Scientist: The target is a thioester dehydrase from Gammaproteobacteria: MNNSKEQRLPTITQVEQETDKLVLALTIDAELRCFKGHFDDAAIVPGVVQLDWAVTFAKTYLTMQGDVQDVGVLKFQNLLLPNTQVQLEIIKKSSAKFTFSYTAEDEKYSSARVELA

The starting design is a 69-residue minibinder: RLRLGESREYTLTLRNGREVTVTITRDDDDFYHVEVDMGDKILPMEVSNTFTERYILTQAREFADALAR

Folding the sequences together gives this model.
């Protein structure tokens, strides 16, 4: 049995980076692994997957380290669906803390403060 | 169906077998306040009131799983 569910991360279409700030333009590809295995007609990016992506990008682009120790100010406003164009903003607050926010124009999806340890 | 000021409490079982308590409170016209009591800490969440309670509980359990030791 081969593993045909290979794409874990969304496609990055644009990167804007400053010392403590990262803004990524993302395409939520319908082929993403997080959409596989659903039995309903609707596919939705789980909140923990949105967190996983934010942590991955904070580590890759802002050189942060550690595992998720705490999540605060966690907010979910809209469902993130396949084929959505979304912006992910990550702001480093300290060596161990960052915030993330997924938005599209005036729409908000998830946001939180993350502490790594 | 929650009215403003009402709360509902649920018990969920995590992947590691632990039980956690989830309280969903309607303290706002647009959002539910959700608390996942994991024993050693509480994970608070604000979620749109357009989400079903089933979906909210799924999110709560997944985050609790991710944060459980």
């Amino acid at each position: 049995m081969n593993n045909s569910k290979e794409q874990r991360l969304p496609t990055i279409t644009q990167v804007e980076q400053e010392t403590d700030k990262l803004v990524l333009a993302l395409t939520i590809d319908a082929e993403l692994r997080c959409f596989k295995g659903h039995f309903d007609d609707a596919a939705i990016v789980p909140g923990v997957v949105q967190l996983d992506w934010a942590v991955t990008f904070a580590k890759t682009y802002l050189t942060m380290q550690g595992d998720v120790q705490d999540v605060g100010v966690l907010k979910f406003q809209n469902l993130l669906l396949p084929n959505t164009q979304v912006q992910l903003e990550i702001i480093k607050k300290s060596s161990a803390k960052f915030t993330f926010s997924y938005t599209a124009e005036d729409e908000k999806y998830s946001s939180a403060r993350v502490e790594l340890a | 169906r929650l009215r403003l000021g009402e709360s509902r409490e649920y018990t969920l079982t995590l992947r590691n077998g632990r039980e956690v308590t989830v309280t969903i409170t309607r303290d706002d016209d647009d959002f539910y306040h959700v608390e996942v009591d994991m024993g050693d800490k509480i994970l608070p969440m604000e979620v749109s009131n357009t989400f079903t309670e089933r979906y909210i509980l799924t999110q709560a359990r997944e985050f609790a799983d991710a944060l459980a030791r």

Where do they meet?

Colleague: The binder's fourth strand makes backbone hydrogen bonds to Leu74 and Phe76 in a target loop, while its helix lies against target Ile44, Gly47, Val48 and Leu51. Every structure and outcome here is computed, not measured.

Scientist: If the starting binder acquires L43M/E46D/F63H, which way does predicted binding move?

Colleague: Sharply downward, with no reliable pose. Binder Phe63 originally fills a hydrophobic patch formed by target Gly47, Val48, Leu51, Leu74 and Phe76. Polar histidine may suit it poorly, though the two strand mutations could contribute.

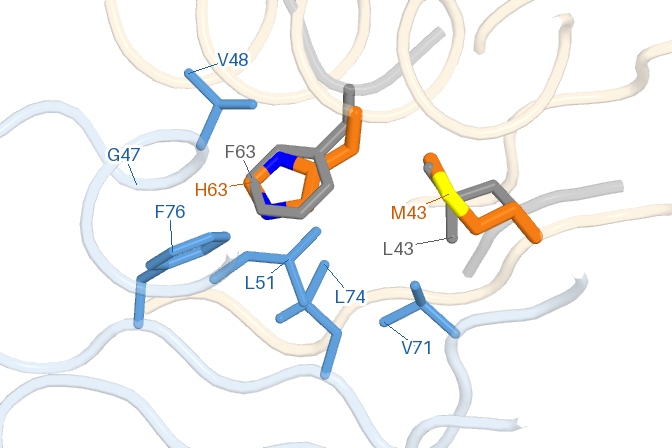
F63H and L43M near target Val48, Leu51, Leu74 and Phe76, with old side chains gray, new ones orange and target residues blue. These views use one predicted model apiece and draw its polar contacts as dashes; the text counts only contacts that most of the models share.

Scientist: Will K41R/S48K let the binder engage more strongly?

Colleague: Yes, the prediction is stronger, making this the running best. Binder Arg41 keeps the hydrogen bond to target Gln69's backbone, and Lys48 keeps the backbone pairing with target Phe76 and contact with Gln77. Binder Gln59 now also touches that phenylalanine, but the contacts don't single out either mutation.

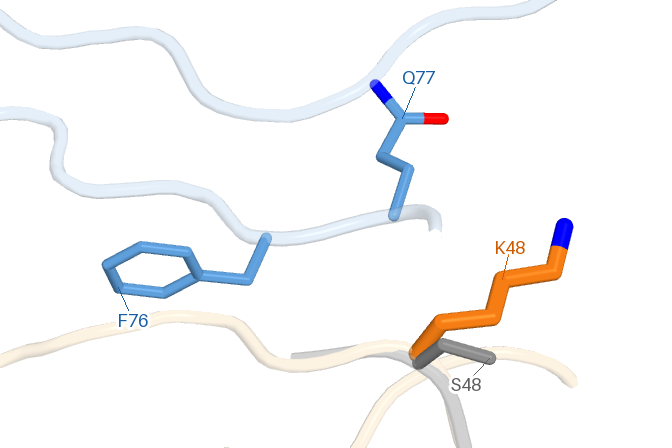
S48K beside target Phe76 and Gln77.

Scientist: Would F51L/Y55E hurt how the binder sticks?

Colleague: Yes, it's predicted to hurt. Binder Phe51 spans target Phe76 through Leu79, and Tyr55 covers target Phe39, Ile44 and Leu79. Both replacements retain only Leu79, suggesting that this surface favors broad rings.

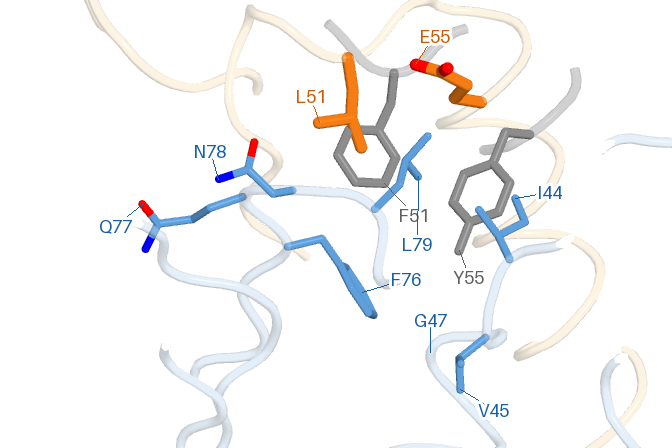
F51L and Y55E by target Ile44 and Phe76 through Leu79.

Scientist: Up, down or flat for E46L/Y55F?

Colleague: Down, as modelled. Binder Leu46 preserves the backbone pairing and adds contact with target Lys75, but Phe55, lacking tyrosine's hydroxyl, loses target Phe39. Binder Glu62's hydrogen bond to target His38 also disappears, so the helix may sit differently.

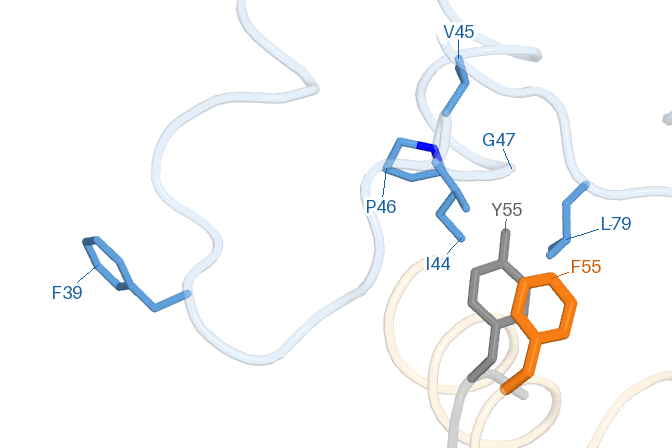
Y55F near target Phe39, Ile44 and Leu79.

Scientist: Is E46L/Q59D/L67E likely to harm binding?

Colleague: Yes, the predicted harm is large. Binder Leu46 behaves as before. Asp59 still bonds to target Gly47's backbone but leaves Phe76, while Glu67 gives up a faint contact with target Val68. Binder Phe63 also loses target Leu51. New charges beside the hydrophobic patch are plausibly costly.

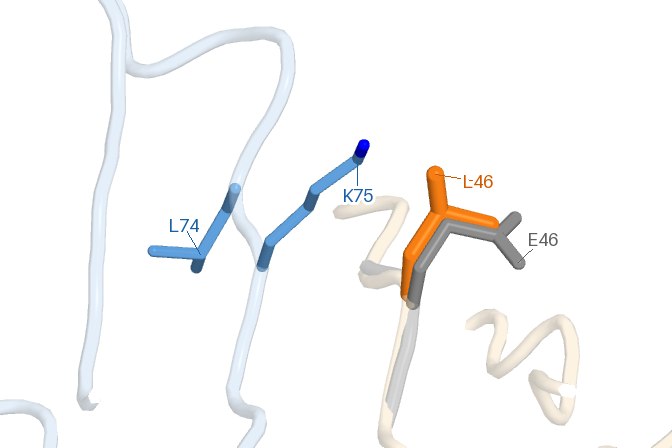
E46L beside target Leu74 and Lys75.

Scientist: Does F31L/T58P/R69V raise, lower or preserve binding?

Colleague: It lowers predicted binding. Binder Phe31 rests on target Lys75 and Gln77, which leucine no longer reaches. Pro58 still touches target Phe39 but may distort the helix, and binder position 69 has no lasting contact either way. Despite gains elsewhere, binder Phe51 loses target Phe76 through Asn78.

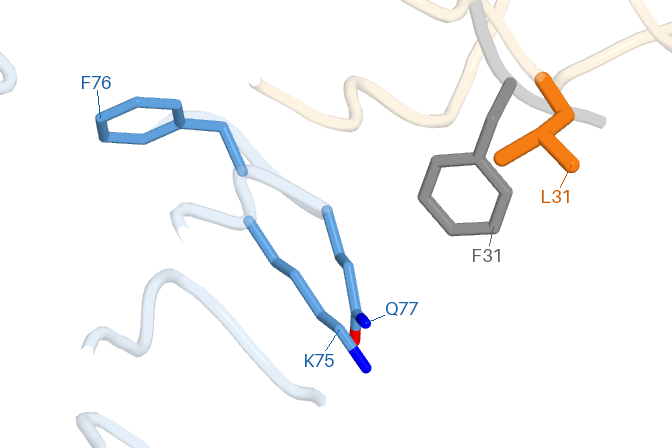
F31L near target Lys75, Phe76 and Gln77.

Scientist: Suppose the running best acquires R3A/Q59M/E62Q. Which way does binding move?

Colleague: Probably nowhere; the prediction stays flat, so we keep the running best. Binder Met59 and Gln62 drop the hydrogen bonds to target Gly47 and His38 but stay against Phe76 and Val48. Binder position 3 is outside the interface. Those bonds seem dispensable, or their loss is offset.

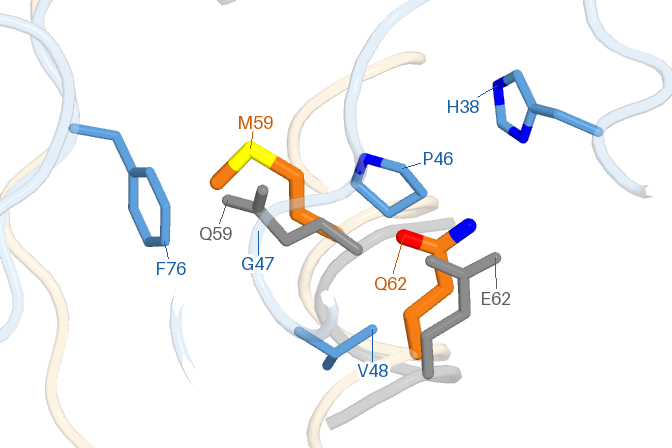
E62Q and Q59M among target His38, Gly47, Val48 and Phe76.

Scientist: Will T58V/Q59E/E62L give tighter engagement?

Colleague: No, it's expected to be much weaker. Binder Val58 keeps target Phe39, and Leu62 keeps target Val48 but cannot bond to His38. Glu59 retains the bond to target Gly47 while trading Phe76 for Pro46. As with aspartate, partly burying an acid here may be expensive.

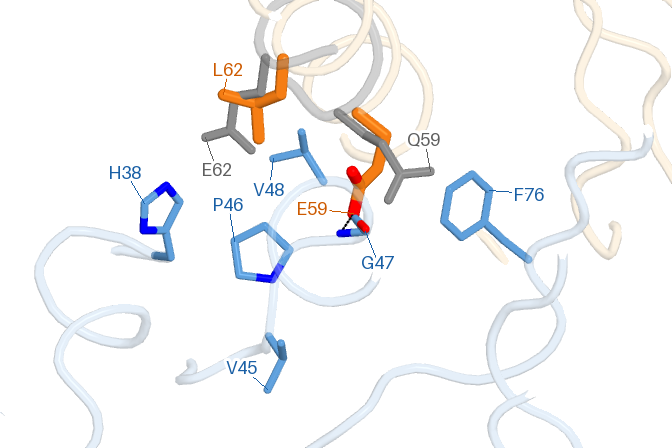
Q59E and E62L near target His38, Pro46, Val48 and Phe76.

Scientist: Would L43E/F63W hurt binding?

Colleague: Yes, badly, in the prediction, and no convincing complex forms. Binder Leu43 ordinarily grazes target Val71 and Leu74, an oily setting for glutamate. Tryptophan may be too bulky for binder Phe63's spot. Either could be responsible.

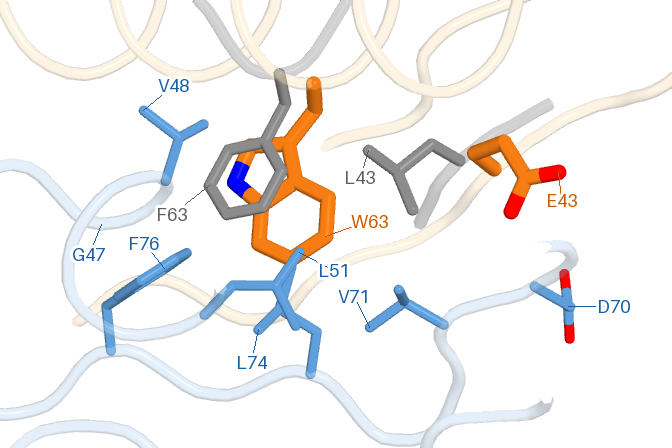
F63W and L43E near target Val48, Leu51, Val71 and Leu74.

Scientist: Up, down or flat with F31Y/F63Y/L67V?

Colleague: Far down, as computed, with the binder's placement uncertain. Tyr63 would bring a hydroxyl into the target's nonpolar patch, perhaps without a partner. But Tyr31 also alters the ring facing target Lys75, and Val67 shortens a side chain near target Val68.

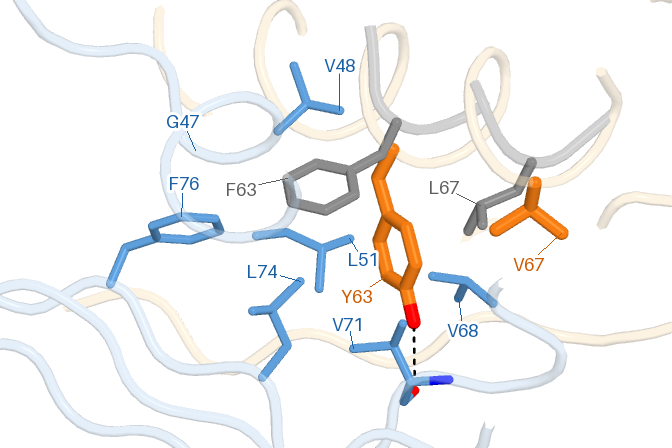
F63Y and L67V near target Leu51, Val68, Leu74 and Phe76.

Scientist: Is M45Y/Q59L/E62M likely to be harmful?

Colleague: Yes, very harmful by prediction. Binder Tyr45 still touches target Leu74 and Phe76. Leu59 and Met62 swap their hydrogen bonds for packing, including against target Gly47 and His38. The contacts don't explain so large a drop, though a rigid ring might crowd the space flexible Met45 fills.

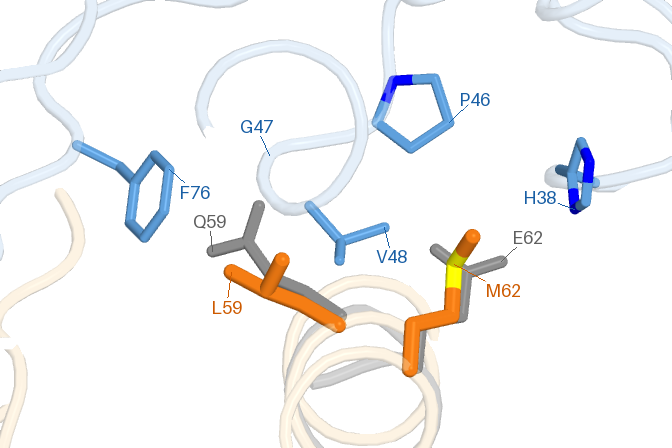
E62M and Q59L by target His38, Pro46, Gly47, Val48 and Phe76.

Scientist: Does L43R/E62R raise, lower or preserve binding?

Colleague: It greatly lowers predicted binding, leaving no dependable pose. Binder Arg43 would put charge near target Val71 and Leu74, while Arg62 reverses the charge facing target His38 and Val48. Their effects can't be separated.

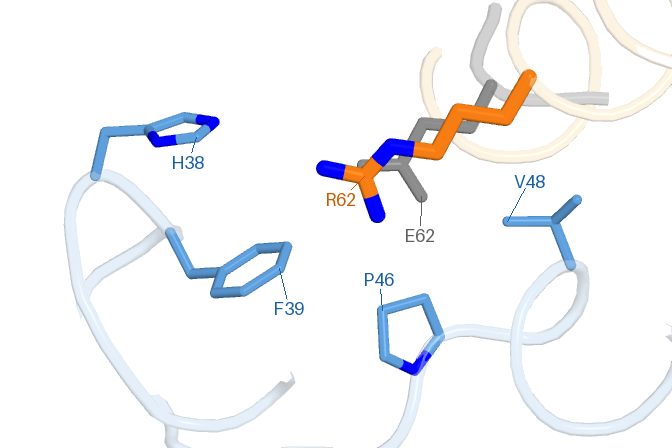
E62R near target His38, Phe39, Pro46 and Val48.

Scientist: If the running best takes on R54I/L67I, where does binding go?

Colleague: Downward, the prediction says. Binder Arg54's faint contact with target Asp41, possibly a charge attraction, disappears. Ile67 merely brushes target Val68, Gln69 and Val71, and binder Gln59 loses target Phe76. Isoleucine's branching near the backbone may also suit a helix less well.

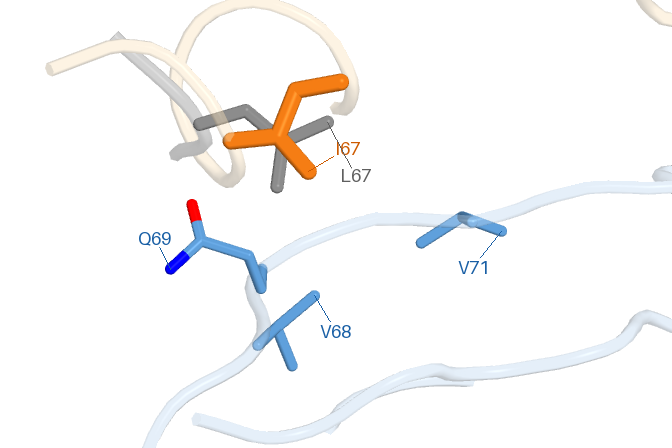
L67I beside target Val68, Gln69 and Val71.

Scientist: Will M45H/Y55T make the binder hold more strongly?

Colleague: No, the modelled hold is far weaker. Binder His45 keeps target Leu74 and Phe76 but offers them a more polar surface. Little Thr55 loses target Leu79 and hardly reaches Phe39 and Ile44. Both mutations plausibly reduce hydrophobic burial.

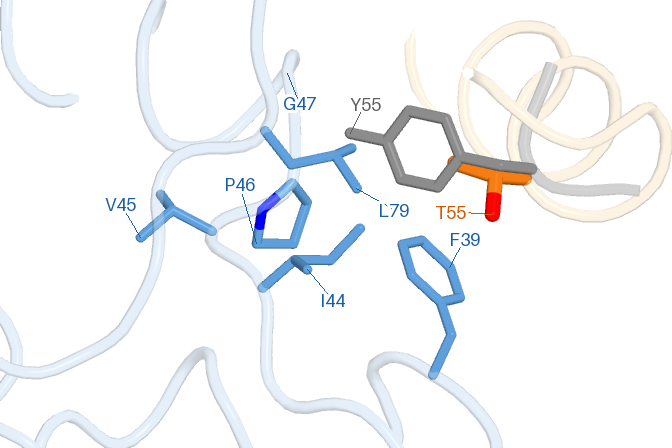
Y55T near target Phe39, Ile44 and Leu79.

Scientist: Would P44T/E46D/Q59M hurt binding?

Colleague: No, it's predicted to help, and it becomes the running best. Binder Thr44 still just grazes target Leu74, and Asp46 maintains the backbone pairing. Met59 gives up the bond to target Gly47 but stays on Phe76, a good match for methionine. Replacing proline may ease the strand's geometry. Q59M also appears in the earlier neutral variant, so no mutation earns the credit alone.

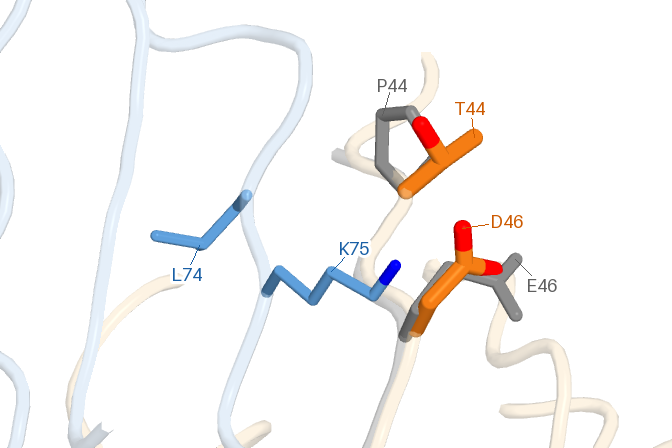
E46D and P44T beside target Leu74 and Lys75.

Scientist: Up, down or flat for R41S/T44E?

Colleague: Flat in the prediction, so the running best stands. Binder Ser41 loses arginine's hydrogen bond to target Gln69's backbone, and Glu44 skims target Leu74 as threonine does. That peripheral bond appears to contribute little.

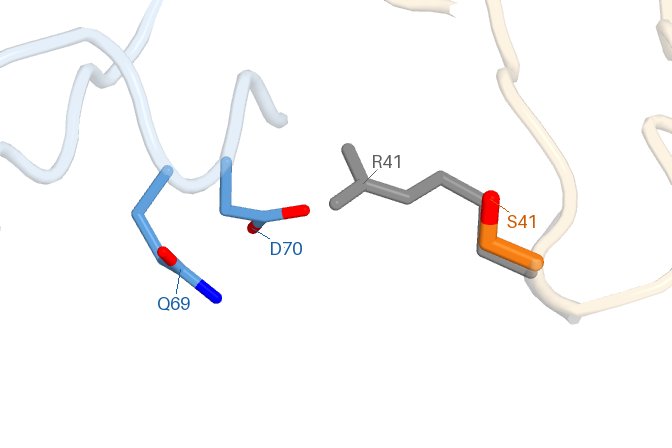
R41S near target Gln69 and Asp70.

Scientist: Is L43F/K48P likely to do harm?

Colleague: Yes, severe predicted harm, with no trustworthy pose. Binder Lys48 pairs with target Phe76's backbone, and proline, lacking an amide hydrogen, could disrupt that pairing. Binder Phe43 might also crowd target Val71 and Leu74.

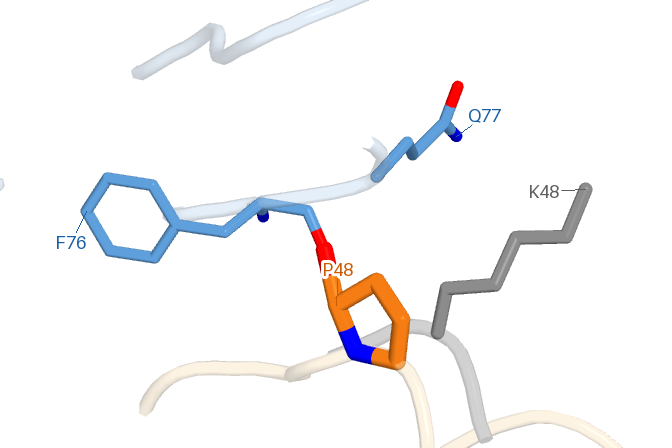
K48P beside target Phe76 and Gln77.

Scientist: Does D46N/F51L raise, lower or preserve binding?

Colleague: It lowers it, as computed. Binder Asn46 keeps the backbone bonds, while Leu51 retains target Phe76 and Leu79 but loses Gln77 and Asn78. This echoes the earlier F51L variant, though removing a negative charge near target Lys75 could matter too.

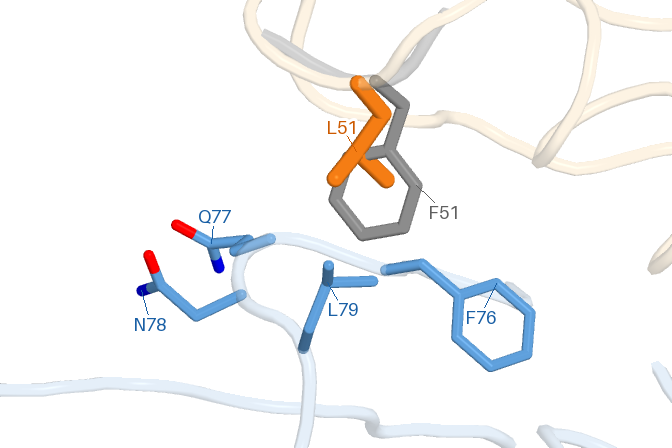
F51L by target Phe76, Gln77, Asn78 and Leu79.

Scientist: Which design is best overall?

Colleague: The one carrying K41R/P44T/E46D/S48K/Q59M, which has a confident modelled interface and is predicted to bind far better than the start: RLRLGESREYTLTLRNGREVTVTITRDDDDFYHVEVDMGDRILTMDVKNTFTERYILTMAREFADALAR

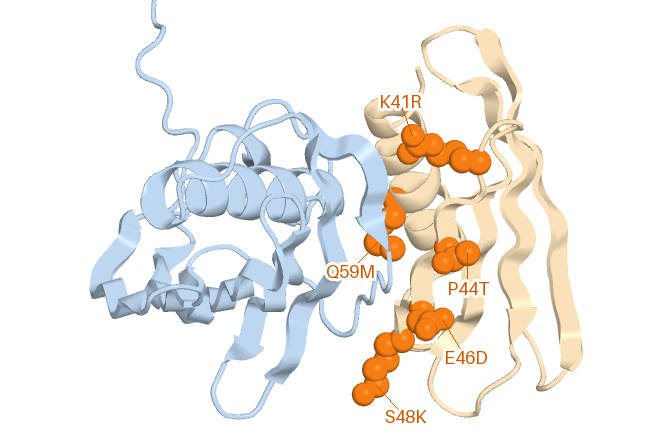
The final complex, with the target pale blue, the binder pale orange and side chains that differ from the start as orange spheres.

Scientist: So what does this target want from a binder?

Colleague: The predictions favor a strand whose backbone at binder positions 46 and 48 pairs with target Leu74 and Phe76, surrounded by hydrophobic packing. Binder Phe63 fills the patch around target Val48 and Leu51, while Met45, Val47 and Met59 meet target Phe76. Broad rings cover the edges: binder Phe31 on target Lys75 and Gln77, Phe51 along target Phe76 through Leu79, and Tyr55 on target Ile44 and Leu79. Binder positions 41 and 44 look more tolerant.

Because the mutations come in groups, the cautions are inferences. The predictions favor keeping binder Leu43 and Phe63, and avoiding acids at position 59, rings at 45, smaller side chains at 31, 51 and 55, and proline at 48.